How does a protein hold on to a surface that is largely oily, yet threaded with exposed backbone and dotted with lysines? It has to cover aromatic and aliphatic side chains while leaving the polar groups among them with partners. That is the problem posed by this site on an archaeal DUF192 domain-containing protein, and our binder is a nanobody, numbered sequentially along its chain. Every structure and binding outcome here comes from computation, with nothing measured.

The target: MLNFIRKRLKYSSGIVEIGDIKLKAIIADSFIKKAIGLMYRDEISEDECMLFTFSHPSMLGIWMKGMKFPIDILWLDSSKRIVTLMESLPPCRSVFCKTYYPERESMYVVELRSGFIKKNTVTKLTKIKIEEPKKRR

The starting nanobody: QVQLQESGGGLVQPGGSLRLSCAASGSIISDNSVGWYRQAPGKQREPVAISLIFGETEYAEPVKGRFTISRDNAQNKVYLQMNSLKPEDTAVYYCWLRNYLYGTESWGQGTQVTVSS

Predicted starting complex, target first:
Amino acid sequence: MLNFIRKRLKYSSGIVEIGDIKLKAIIADSFIKKAIGLMYRDEISEDECMLFTFSHPSMLGIWMKGMKFPIDILWLDSSKRIVTLMESLPPCRSVFCKTYYPERESMYVVELRSGFIKKNTVTKLTKIKIEEPKKRR
Amino acid sequence: QVQLQESGGGLVQPGGSLRLSCAASGSIISDNSVGWYRQAPGKQREPVAISLIFGETEYAEPVKGRFTISRDNAQNKVYLQMNSLKPEDTAVYYCWLRNYLYGTESWGQGTQVTVSS
């Protein structure tokens, strides 16, 4: 069932710039896309990220349930400033999985290949630019 | 505000069965992972069963094959069918939701299950 649902999803692509680095962004802009996240992938490449977009600020909790690989995470506020960053969150295979929360309300989550933050010296002062495609309704 | 109300607990003999129910308001269970936790006297709260949004279920090892989690999306309820109950299943059982979009967790007040001869 999950592969059947996953095969029918079409993801928009965009660009996320983190400092001087441009990444191809896979955009999770619907309930189902957000629920799946990166769950069925074996990896994410160094030049890609997944971008989660929300319509209003919230305390966006992320967990690693069903993930196959570790990731780095950035939470961004409505002005695309980094609120919280976390490195190398491990996959969770137990019945109970921890939920990770940002320090304050956010509107975007960027999930990155593990090690990206350290390799590229990403800090809360790092400039983020997001280029989304035109949305269809 | 999400509110969870458990029911169905009580006193039962070893080998007996109980069905716990959790009525949710303020959130649609189909937007959530749902589950049951328990806390025995003097112990930490521990997971019992979880049902993920796409129908996958997981159980703690001590309850596998005896307990079954299920949902009724139309009535917005979560259930835990508990069979072949043992004295070590004695605990307060808590209903739990986690919203898939926001990661918000909600807990019920708990219902007591006592398994005793």

On one side, the binder's CDR loops meet a helical patch around target F31 and A35. In the middle, CDR3 runs along the target loop bearing G61 and W63, and beyond that the framework covers target V95 and F96. Each trial modifies the best design so far, which we call the template.

We begin in CDR3, where binder Y100 rests on target F31 and A35. The binder is altered by Y100→F, and its predicted grip is thereby loosened. The phenylalanine keeps both neighbours and adds target K34, so the contacts do not explain the loss.

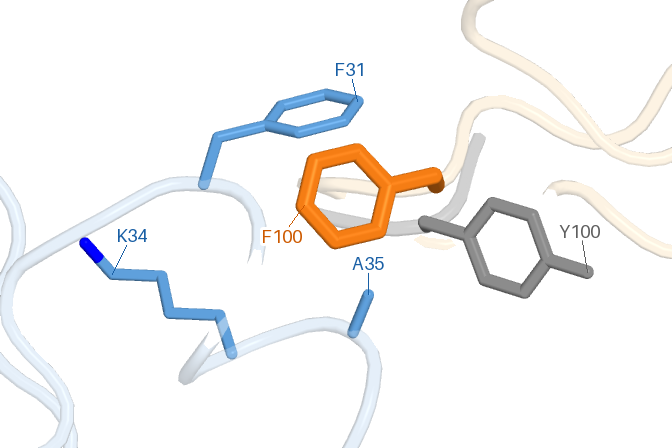
Y100→F beside target F31, K34 and A35, with the old side chain gray, the new one orange and target residues blue. In every panel, a dashed line is a polar contact in that particular model; the text goes by what most predictions agree on, which may be fewer bonds.

Let's talk about I53→V/Y100→F. Binder I53, in CDR2, leans on target F31, which Y100 also touches along with A35. The pair is predicted to hurt binding, and no reliable pose emerges. Valine may be too short, but Y100→F is unfavorable by itself here, so we cannot assign the blame.

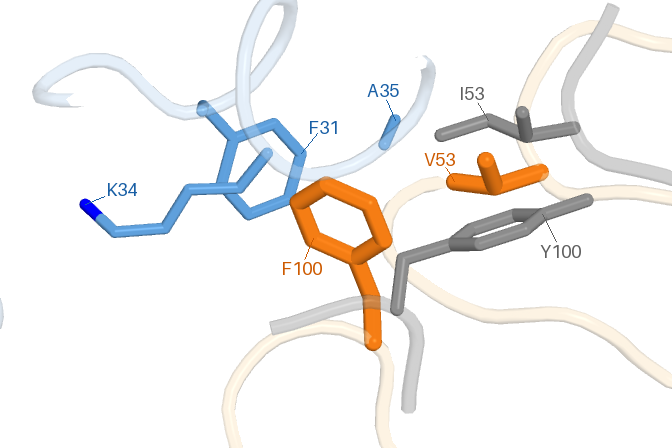
I53→V/Y100→F with target F31, K34 and A35.

Next is R98→N/E105→R, both in CDR3. Binder R98 lies against target W63 and hydrogen-bonds to the G61 backbone and to T99, which also bonds to binder E105. Against the template, the prediction is far weaker, with no trustworthy placement. Asparagine lacks arginine's reach and the other substitution reverses a charge, so either could disrupt this polar network.

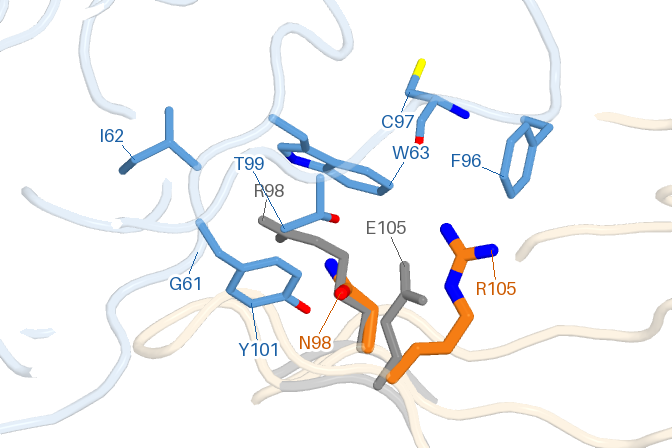
R98→N/E105→R laid onto the earlier pose, near target G61, W63 and T99.

D31→E lengthens a CDR1 side chain that touches target F31. In predicted standing, it matches the template. Glutamate meets the same ring, and its extra methylene apparently finds nothing more to do.

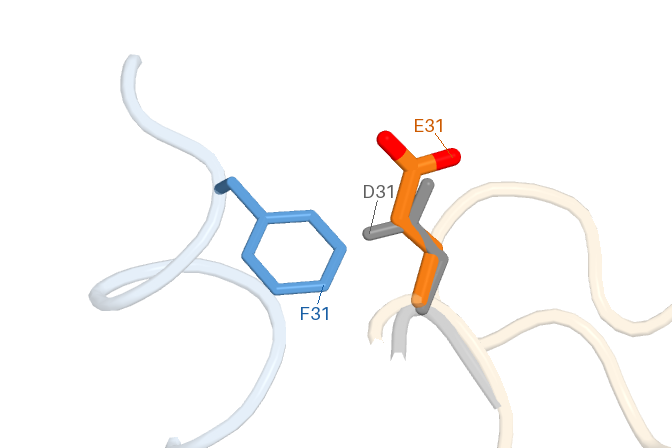
D31→E next to target F31.

T104→G removes a CDR3 side chain that only grazes target Y101. In this variant, modelled recognition is about equal to the template's. The glycine brushes target M59 and G61, and small gains and losses elsewhere seem to cancel: binder I53 reaches target A35, for instance, while binder L101 leaves target F31.

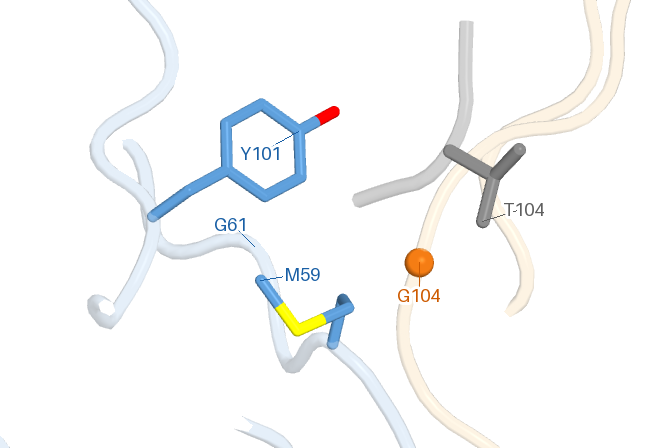
T104→G among target M59, G61 and Y101.

Now I53→L, at the CDR2 residue leaning on target F31. Our calculations indicate that it favors complex formation, and it becomes the template. Leucine touches the same ring. It branches farther from the backbone than isoleucine, so I would infer a more comfortable fit, though no new contact shows this.

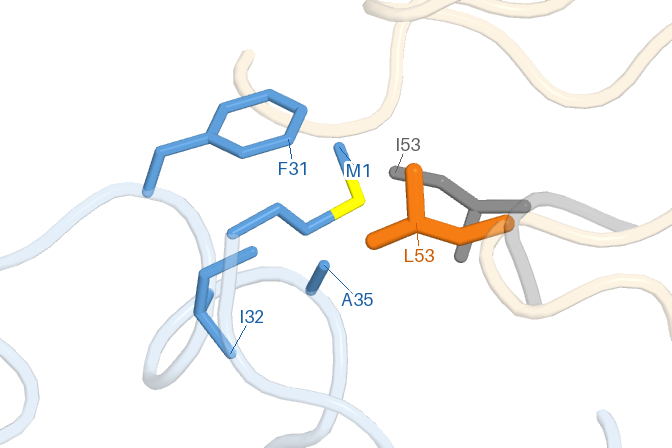
I53→L with target M1, F31, I32 and A35.

The new template is altered by D31→E, again at the aspartate touching target F31. Its predicted grip stays as it was. The contact persists, suggesting that either acid will serve, and we keep aspartate.

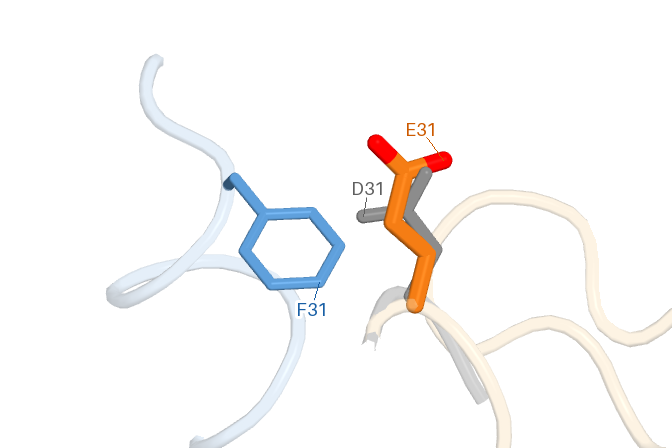
D31→E beside target F31.

Let's talk about Y100→K/T104→D. Binder Y100 covers target F31 and A35, while T104 skims target Y101. This is predicted to hurt binding badly, and the binder finds no dependable pose. Lysine would bring charge to an oily patch, a plausible cost, though the aspartate may contribute too.

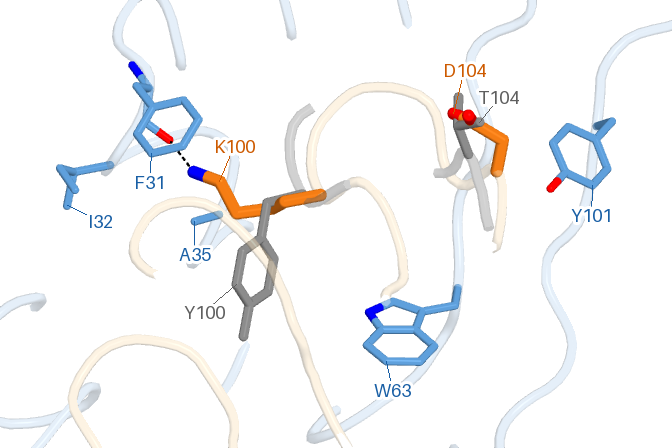
Y100→K/T104→D near target F31, A35, W63 and Y101.

Y100→R/G103→R replaces that same tyrosine and a CDR3 glycine whose backbone hydrogen-bonds to target Y101. Versus the template, computed binding is far weaker, without a convincing complex. Charge beside target F31 and bulk in place of glycine are both suspects, and this trial cannot separate them.

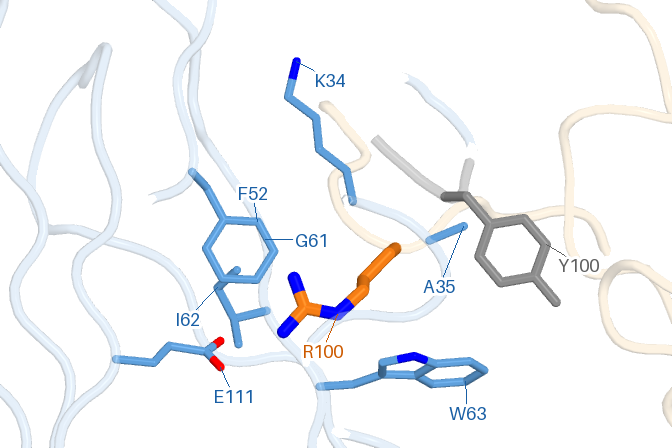
Y100→R laid onto the earlier pose, near target K34, A35 and W63.

Consider Y100→L/L101→S. Binder Y100 sits on target F31 and A35, and its neighbour L101 on target F31, K34 and F54. The pair's predicted standing is level with the template, which we retain. Leucine keeps the tyrosine's partners, while serine makes only glancing contact with its own. Position 101 seems not to require a large side chain, at least in this combination.

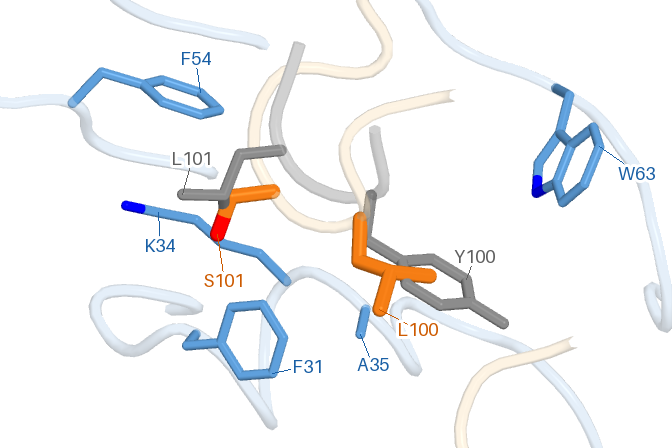
Y100→L/L101→S with target F31, K34, A35 and F54.

L53→V shortens the binder leucine resting on target F31. In this variant, predicted recognition is far poorer than in the template, and no pose is reliable. This time valine stands alone, and the series of leucine, isoleucine and valine suggests that reaching the target's helix matters here.

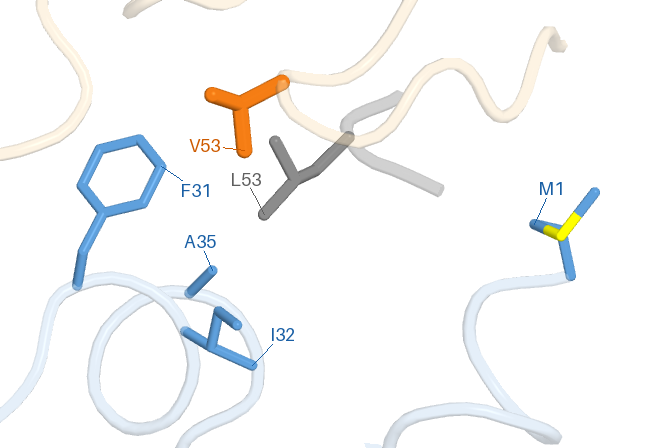
L53→V with target M1, F31, I32 and A35.

Now Y100→L by itself, replacing the ring over target F31 and A35. Our calculations indicate that it is roughly neutral toward complex formation, so tyrosine stays. Leucine keeps F31 but loses A35. Apparently neither a ring nor a hydroxyl is essential at this position.

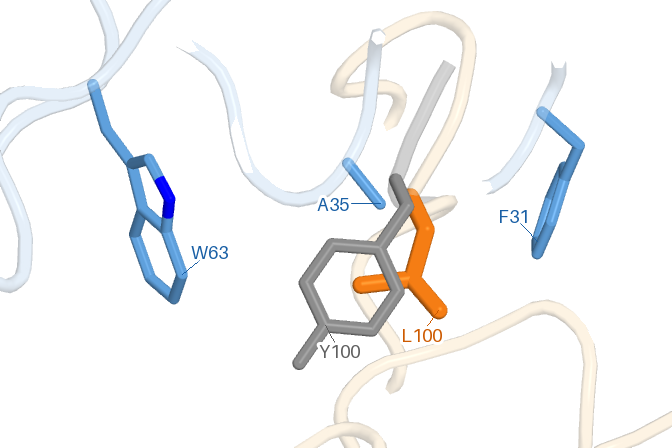
Y100→L near target F31, A35 and W63.

Take Y100→F/L101→V, where the binder's tyrosine touches target F31 and A35 and its leucine touches target F31, K34 and F54. With both substitutions, the predicted grip is tightened, and this becomes the template. Both positions keep their partners, and binder L53 now also meets target A35. Y100→F alone was unfavorable in the starting design, so perhaps these neighbours settle around the helix together. Valine is never tried alone, and the credit belongs to the pair.

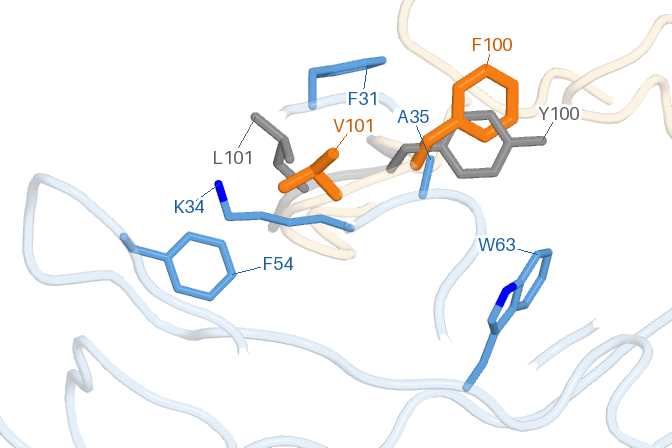
Y100→F/L101→V with target F31, K34, A35 and F54.

Let's talk about G103→V, at the binder glycine whose backbone bonds to target Y101. It is predicted to hurt binding severely, leaving no credible pose. The likely reason is that a side chain crowds this close approach, or that the loop needs glycine's backbone freedom. Either would also fit the earlier result with arginine here.

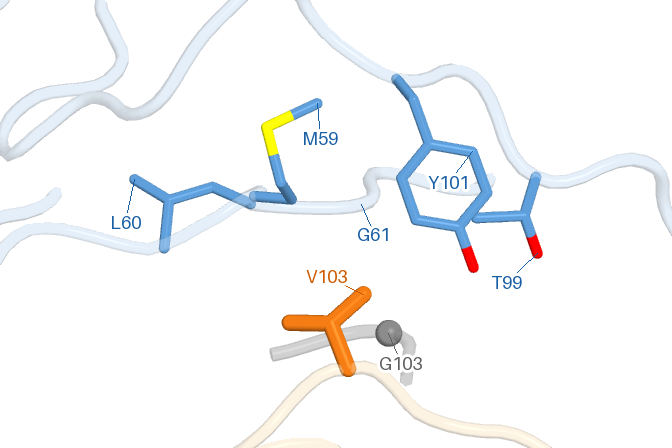
G103→V among target M59, L60, G61, T99 and Y101.

S33→A changes a CDR1 serine that just brushes target W63. Compared with the template, predicted binding is stronger, and we carry it forward. Alanine now sits against the tryptophan, and binder E56 gains contact with target L2. A plain methyl probably suits the indole better than a hydroxyl that is costly to strip of water.

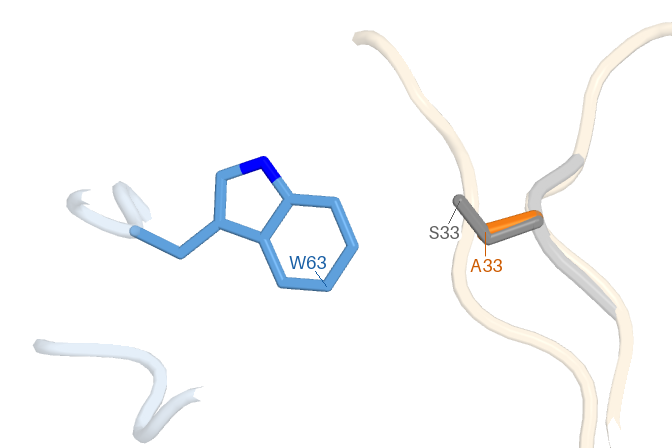
S33→A beside target W63.

The best design overall therefore carries S33→A/I53→L/Y100→F/L101→V. It is predicted to bind far better than the start, with a confidently modelled interface.

Its sequence: QVQLQESGGGLVQPGGSLRLSCAASGSIISDNAVGWYRQAPGKQREPVAISLLFGETEYAEPVKGRFTISRDNAQNKVYLQMNSLKPEDTAVYYCWLRNFVYGTESWGQGTQVTVSS

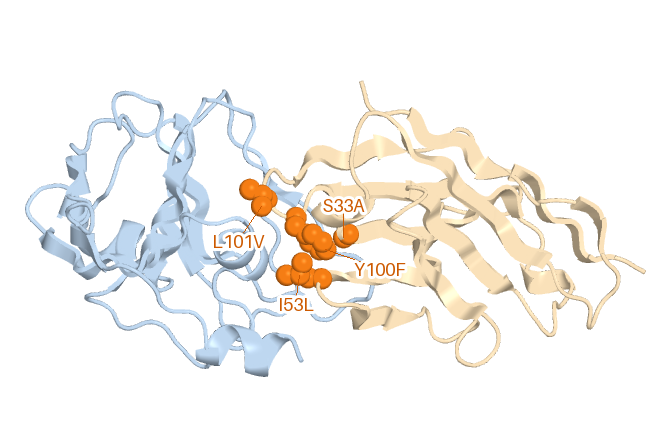
The final complex, with the target pale blue, the binder pale orange and side chains that differ from the start as orange spheres.

So what does this target want? At its F31 and A35, the predictions favor nonpolar cover: leucine at binder 53, and phenylalanine at 100 together with valine at 101. At target W63, they favor a small nonpolar alanine at binder 33. Along the target's G61 loop and neighbouring strand, they favor keeping binder G103 and the hydrogen-bonding pair R98 and E105.

Other contacts persist in the model without being tested. Binder Y102 pairs backbones with target G61, binder E58 forms a salt bridge with target K65, and binder F54 covers target L2 and I32. Binder Y37, P47, I50, L52 and W96 shield the surface formed by target W63, V95 and F96.

Binder positions 31 and 104 tolerate the modest substitutions tried singly. The predictions argue against valine at binder 53, against bulk at 103 and, less certainly because it only appears in paired substitutions, against positive charge at 100.